The starting design is a 94-residue minibinder set against a Streptomyces protein containing a histidine kinase/HSP90-like ATPase domain.

Target sequence: MEYVNLDAQVGDLSGILDPARYLSHLPTISGDLPPGAWAFATDTDHYDFSSRRCVRDLMLRAVRGAGGEEMEVEFQHNCWKHDQDLLIRYAGVSSFVIDPVDEDRGTDLGPVILDEILPHGDGCSHEIACWDGTLTLVCRDLQATWTEATCSSKA

Starting design: SNNMEMETEAEYGGIKVKKLKIKDGKLIIVLEDEKGEIKTITLPVNATPQEIFDALKDVVSEFLPDESEERQKKIANQIYNKVFDFKVVWKRQQ

The predicted pose of the binder on its target:
């Protein structure tokens, strides 16, 4: 990631894994992001760790349409924190990489740490860092939709 | 796996996060209330986010029994995010 800080050292940990530098940069790229990417990146809940619609702690649940130009990536909520699942539809996909820390994990990447959306050509890149791997896409645009979640223990 | 330790000055709802430590496969969280009472949580280093949050919520409810359930959860979530960052830094060193 270029702006989202994931590079903390022991002894310097006060508030260290944070989006602050990305959020400071975001106004400078307002004309360069596609509309769906811009709407998602600027959603005030996106990086608010107290929000029930924050990206932190989401779990990758499904990837659909890999190898095609249209993809869906679905994240499951955590019942103790969120009340909604996240579905991201990517259009005009030119690159999709899933990079688990161990090859035997496949799509089991653990909780989302943070993500970063940047201009890339006429579209955008989306990098999603998790405890146990990364998910990276390059696309023309994306549309993020939060949907009401039901936990087994709450149903 | 490597050991790691940090002291913090972070404080939420009058609860100070004194020390975070990973040693011998354990995640250790040392909390202190406004009276100076210390409570220590010990979990496996591979504890899930829910297990970490639940342990924190239990200690917050003991420190702050007169606060609402919602307020206790909010404070526990703030502490959780400090623990989250510490665990991420540790995992990236493995």
């Amino acid at each position: 990631m270029e702006y989202v800080n994931l590079d903390a050292q022991v002894g310097d940990l006060s508030g260290i894994l944070d989006p602050a530098r990305y959020l400071s940069h975001l106004p400078t790229i307002s004309g360069d992001l596609p509309p769906g990417a811009w709407a998602f990146a600027t959603d005030t809940d996106h990086y608010d760790f107290s929000s029930r619609r924050c990206v932190r702690d989401l779990m990758l649940r499904a990837v659909r349409g890999a190898g095609g130009e249209e993809m869906e990536v679905e994240f499951q909520h955590n019942c103790w924190k969120h009340d909604q699942d996240l579905l991201i539809r990517y259009a005009g996909v030119s690159s999709f990489v899933i990079d688990p820390v161990d090859e035997d994990r496949g799509t089991d990447l653990g909780p989302v740490i943070l993500d970063e959306i940047l201009p890339h050509g006429d579209g955008c890149s989306h990098e999603i860092a998790c405890w146990d791997g990364t998910l990276t896409l390059v696309c023309r645009d994306l549309q993020a939709t939060w949907t009401e979640a039901t936990c087994s223990s709450k149903a | 796996s490597n050991n790691m330790e940090m002291e913090t000055e972070a404080e939420y709802g009058g609860i100070k996060v004194k020390k975070l430590k990973i040693k011998d496969g354990k995640l250790i969280i040392v909390l202190e209330d406004e009276k100076g009472e210390i409570k220590t949580i010990t979990l496996p280093v591979n504890a899930t986010p829910q297990e970490i949050f639940d342990a924190l919520k239990d200690v917050v409810s003991e420190f702050l029994p007169d606060e609402s359930e919602e307020r206790q959860k909010k404070i526990a979530n703030q502490i959780y995010n400090k623990v989250f960052d510490f665990k991420v830094v540790w995992k990236r060193q493995q």

Helix 2 of the binder lies across a site made mostly of loops. Its Y80 hydrogen-bonds to target D57, its F84 nestles among target R56, D57, I113 and W131, and its D85 and K91 form salt bridges with target R56 and D132, respectively. Helix 1 leans on target W80, while strand 1 meets target V10 and L13.

All structures and binding effects here are inferred by computation, not observed. Each candidate mutates the running best, initially the starting design.

## Candidate 1

Were the binder to take on E5Q+F84W+K87M, the predicted result would be a large loss of binding. Binder positions 5 and 87 keep their partners. The bulkier W84 touches target P111 and W131 but leaves R56, D57 and I113, suggesting a poorer fit, though its effect is not isolated.

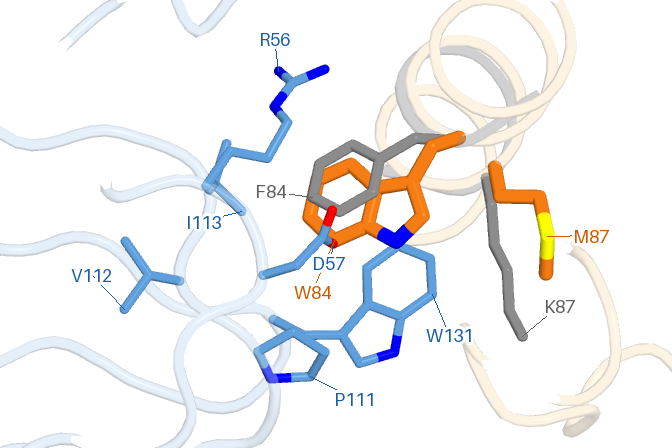
F84W and K87M near target R56, D57, I113 and W131, with old side chains gray, new ones orange and target residues blue. In every panel, a dashed line is a polar contact in that particular model; the discussion ignores those that don't recur across predictions.

## Candidate 2

The F84I+F86Y+V89T form is predicted to grip the target much less tightly. Binder I84 retains only target W131, while binder Y86 and T89 both trade target L13 for V10. Reduced nonpolar burial may be the cost.

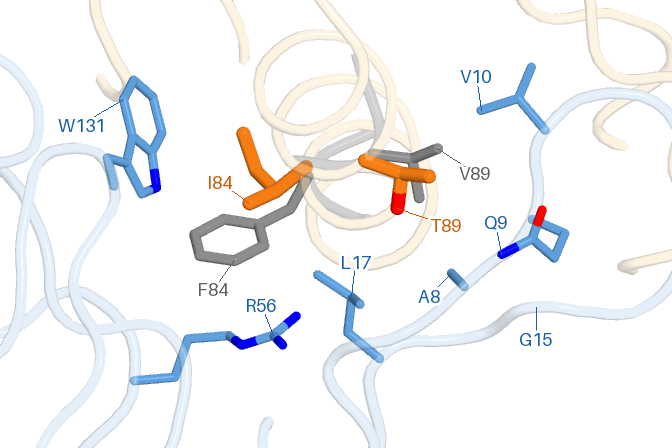
F84I and V89T with target A8, V10, R56 and W131.

## Candidate 3

M4V+F86Y leaves the binder's modelled hold looser than that of the running best. Binder V4 still meets target V10, but Y86 again abandons target L13, and binder P49 slips off target P111 and W131. F86Y is a recurring suspect, though unproven.

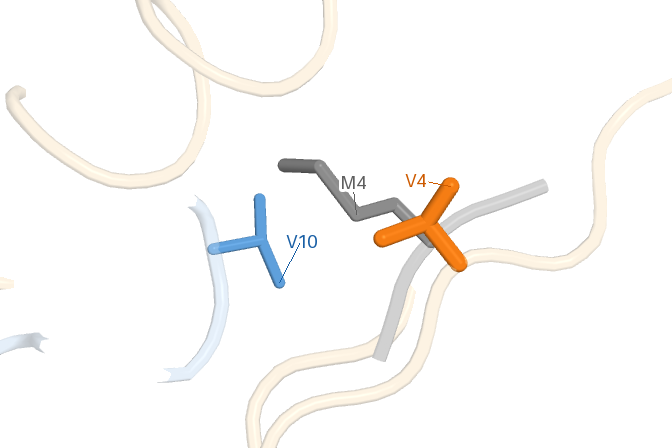
M4V beside target V10.

## Candidate 4

The K87R+K91E variant is expected to bind less avidly than the running best. Binder R87 stays against target W131. The reversal at binder position 91 replaces a salt bridge to target D132 with neighbouring negative charges, which probably repel.

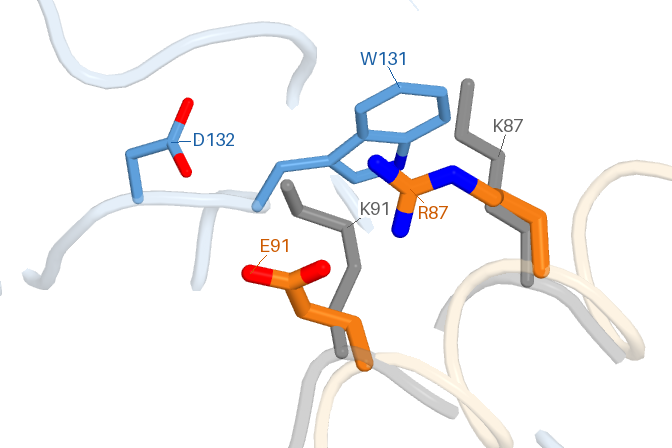
K91E and K87R beside target W131 and D132.

## Candidate 5

The modelled interface after Q50E+Y80G is much less stable. Binder E50 still touches target W80, but G80 has no side chain to reach target D57 or W80. Glycine's flexibility may also weaken helix 2.

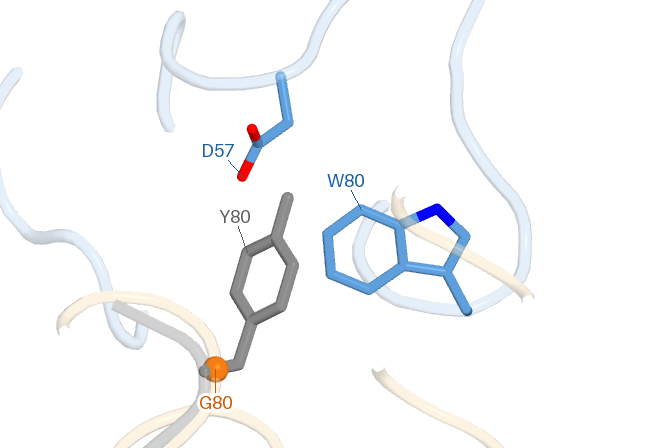
Y80G with target D57 and W80.

## Candidate 6

Were the binder to adopt Y80Q+K91R, binding would be expected to weaken. Binder Q80 rests on target W80 without tyrosine's hydrogen bond to target D57. Binder R91 preserves lysine's contacts but approaches the positive target R105, so either mutation could be responsible.

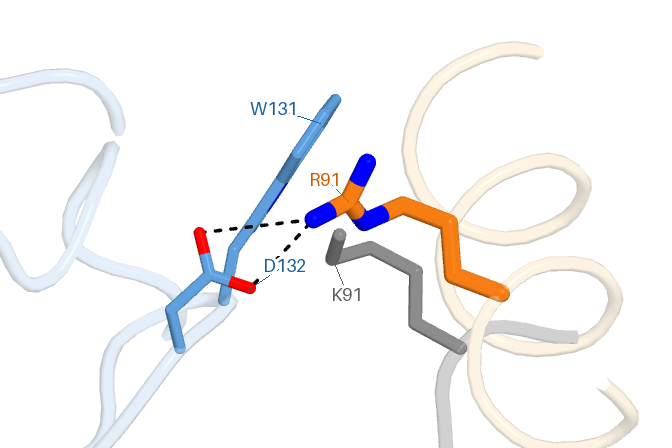
K91R next to target W131 and D132.

## Candidate 7

The P49A+Q78E+F84V form is predicted to grip about as tightly as the running best, which stays in place. Binder E78, like the glutamine before it, makes no lasting contact, and A49 and V84 each keep only target W131. The contacts do not explain why this trimming is tolerated.

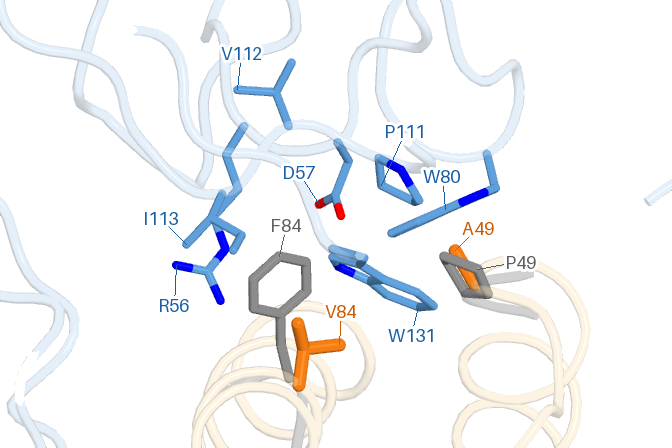
F84V and P49A among target R56, W80, P111 and W131.

## Candidate 8

Y80D+K82M leaves the computed hold looser. Binder position 82 only grazes the target either way. Binder D80 still touches target W80, but sets a negative charge beside target D57 where a hydrogen bond was, a likely source of repulsion.

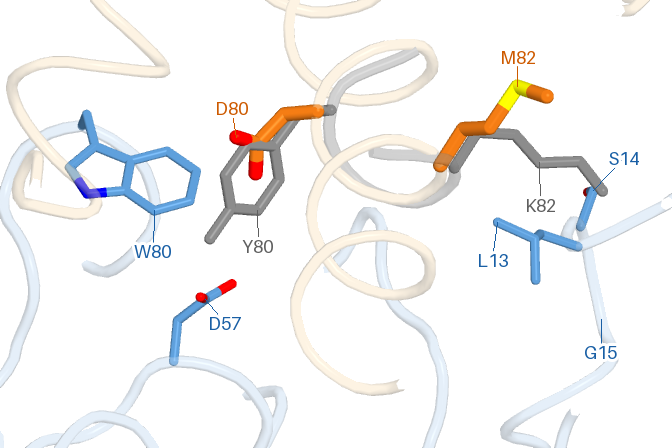
Y80D and K82M with target L13, D57 and W80.

## Candidate 9

The F53L+D85N variant is expected to bind far less avidly. Binder L53 maintains contact with target W80, though without an aromatic ring, and binder N85 reduces the salt bridge with target R56 to a hydrogen bond. Keeping the same partners may not suffice when the chemistry changes.

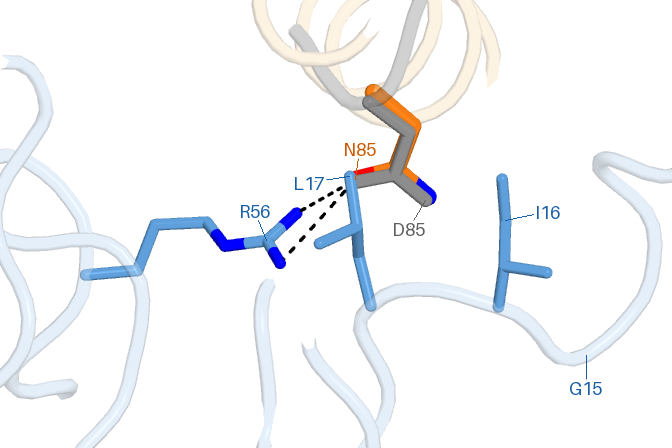
D85N near target L17 and R56.

## Candidate 10

After M6Y+K73W+Y80K, the modelled interface is more stable, and this becomes the running best. Binder Y6 adds target V10 to its L13 contact. At a previously idle position, binder W73 lies against target S50 and K81 and hydrogen-bonds to the backbone of target W80. Binder K80 turns the hydrogen bond with target D57 into a salt bridge, despite the positive target K81 nearby. Wider coverage and charge pairing may both contribute.

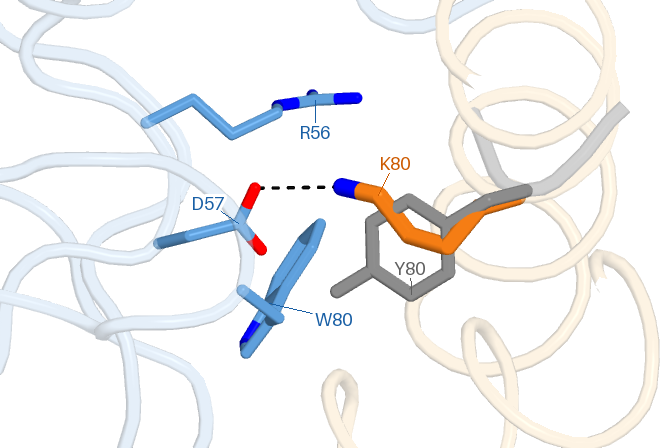
Y80K with target R56, D57 and W80.

## Candidate 11

Were this new running best to take on K80S+N81D+F84E, a loss of binding is predicted. Binder D81 and E84 both form salt bridges with target R56. However, binder S80 gives up the bridge to target D57, and E84 brings a like charge near that aspartate, which may outweigh the gains.

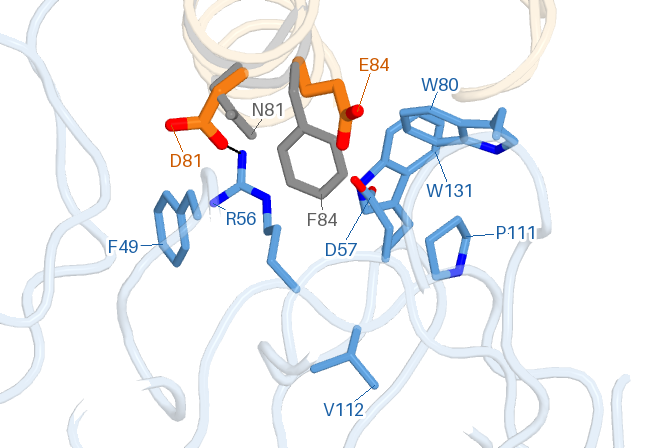
F84E and N81D near target F49, R56, D57 and W131.

## Candidate 12

The W73R+K80R+F84P form is computed to grip far less tightly. Binder R73 loses tryptophan's contacts and nears the positive target R52, while binder R80 still pairs with target D57 but lies close to target R56. The binder shifts, and its P84 meets target L13 instead of the W131 patch, perhaps because proline distorts helix 2.

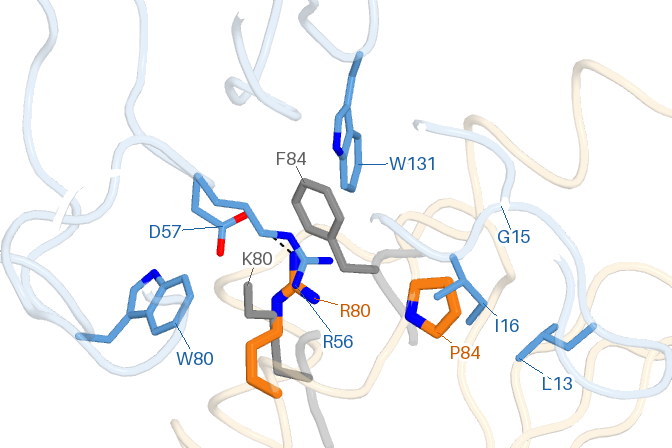
F84P and K80R with target L13, R56, D57 and W131.

## Candidate 13

Y6M+P49L leaves the predicted hold tighter, and the variant becomes the running best. Binder position 6 reverts to methionine, releasing target V10. Binder L49 spans target W80, P111 and W131, whereas proline in the previous running best misses target W80. Leucine plausibly fills this nonpolar patch better, although the reversion may share the credit.

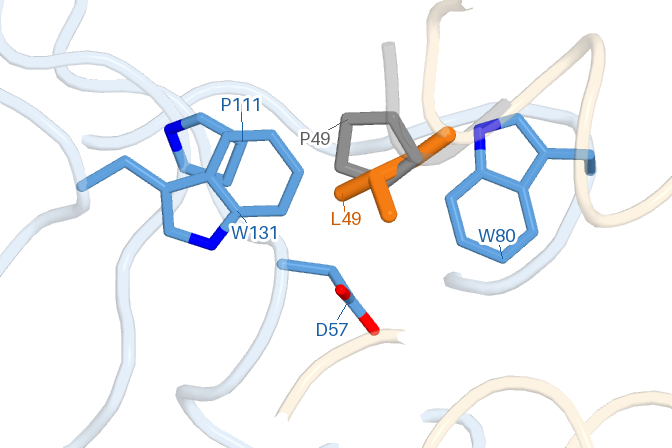
P49L among target W80, P111 and W131.

## Candidate 14

The W73R+F84I+K87I variant is expected to bind much less avidly than the running best. Binder R73 merely brushes target W80, without the backbone hydrogen bond. Binder I84 keeps only target W131, which I87 no longer reaches, so helix 2 appears to lose support along its length.

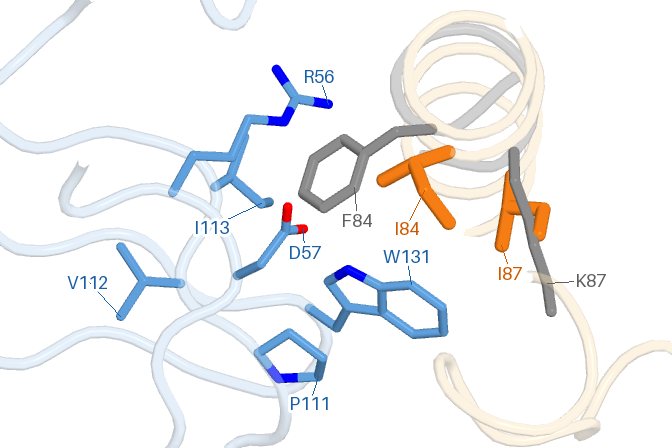
F84I and K87I near target R56, D57, I113 and W131.

## Candidate 15

The interface after L49R+K74F+K91P is predicted to be far less stable. The binder cannot be placed reliably, so its new contacts are unknown. Possible causes include a charge facing the nonpolar patch at target P111, loss of binder K74's hydrogen bond to target S50, and a helix-breaking proline replacing the partner of target D132.

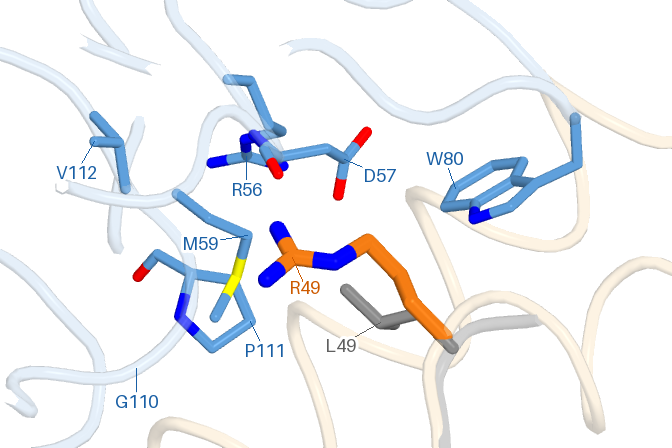
L49R, laid onto the earlier design's pose, near target R56, W80 and P111.

## Candidate 16

Were the binder to acquire Q50R+F53Y+W73K, predicted binding would fall sharply. Binder R50 and Y53 remain against target W80, but K73 disengages, and binder E70 loses its salt bridge to target R52. Removing tryptophan is a plausible cause, consistent with both W73R candidates.

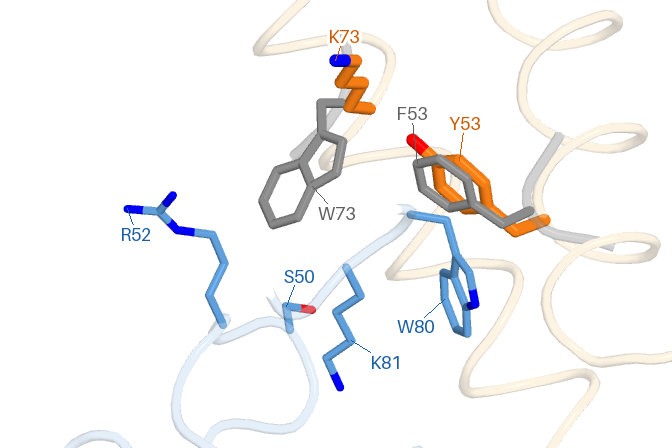
W73K and F53Y with target S50, R52, W80 and K81.

## Candidate 17

The E70Q+N77L+F84E form is predicted to grip less tightly. Binder L77 adds contact with target W80, but Q70 forfeits the salt bridge to target R52. Binder E84 pairs with target R56 and hydrogen-bonds to target W131, yet leaves target I113 and sits near the negative target D57. The new polar bonds apparently fail to cover these costs.

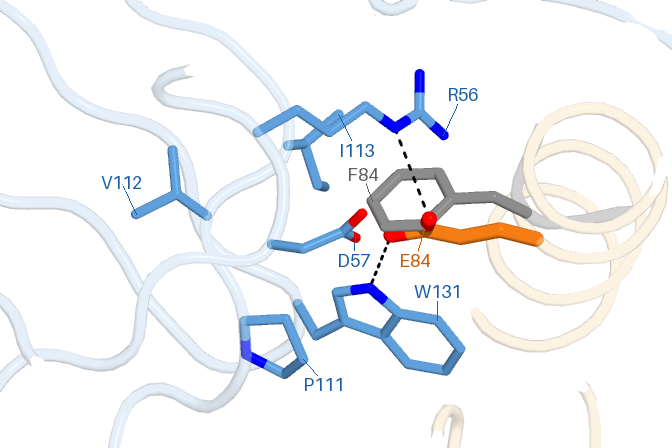
F84E among target R56, D57, I113 and W131.

## What the target asks of a binder

The overall best is candidate 13, which carries P49L+K73W+Y80K relative to the start. It is predicted to bind far better than the starting design, with a confidently modelled interface.

Final design: SNNMEMETEAEYGGIKVKKLKIKDGKLIIVLEDEKGEIKTITLPVNATLQEIFDALKDVVSEFLPDESEERQWKIANQIKNKVFDFKVVWKRQQ

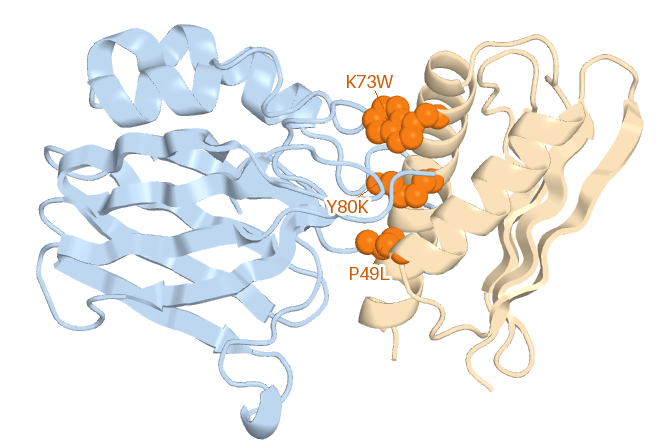
The final complex, with the target pale blue, the binder pale orange and the side chains changed by P49L+K73W+Y80K as orange spheres.

Because mutations come in groups, each positional preference is an inference. The predictions favor nonpolar cover for target W80, P111 and W131, with leucine at binder position 49 and phenylalanine at 53. At binder position 73 they favor tryptophan, which offers both a broad surface and a hydrogen-bond donor. Binder F84 fills the site by target I113 and W131, though valine is tolerated in one combination, and binder M6, F86, V88 and V89 cover the stretch around target L13 and L17.

The predictions also favor matched charges: lysines at binder positions 80 and 91 opposite target D57 and D132, and acids at binder positions 70 and 85 opposite target R52 and R56. In the binder, they argue against acids at 80, 84 or 91, very small side chains at 80, lysine or arginine at 73, tyrosine at 86, and glycine or proline at the helix 2 positions tried.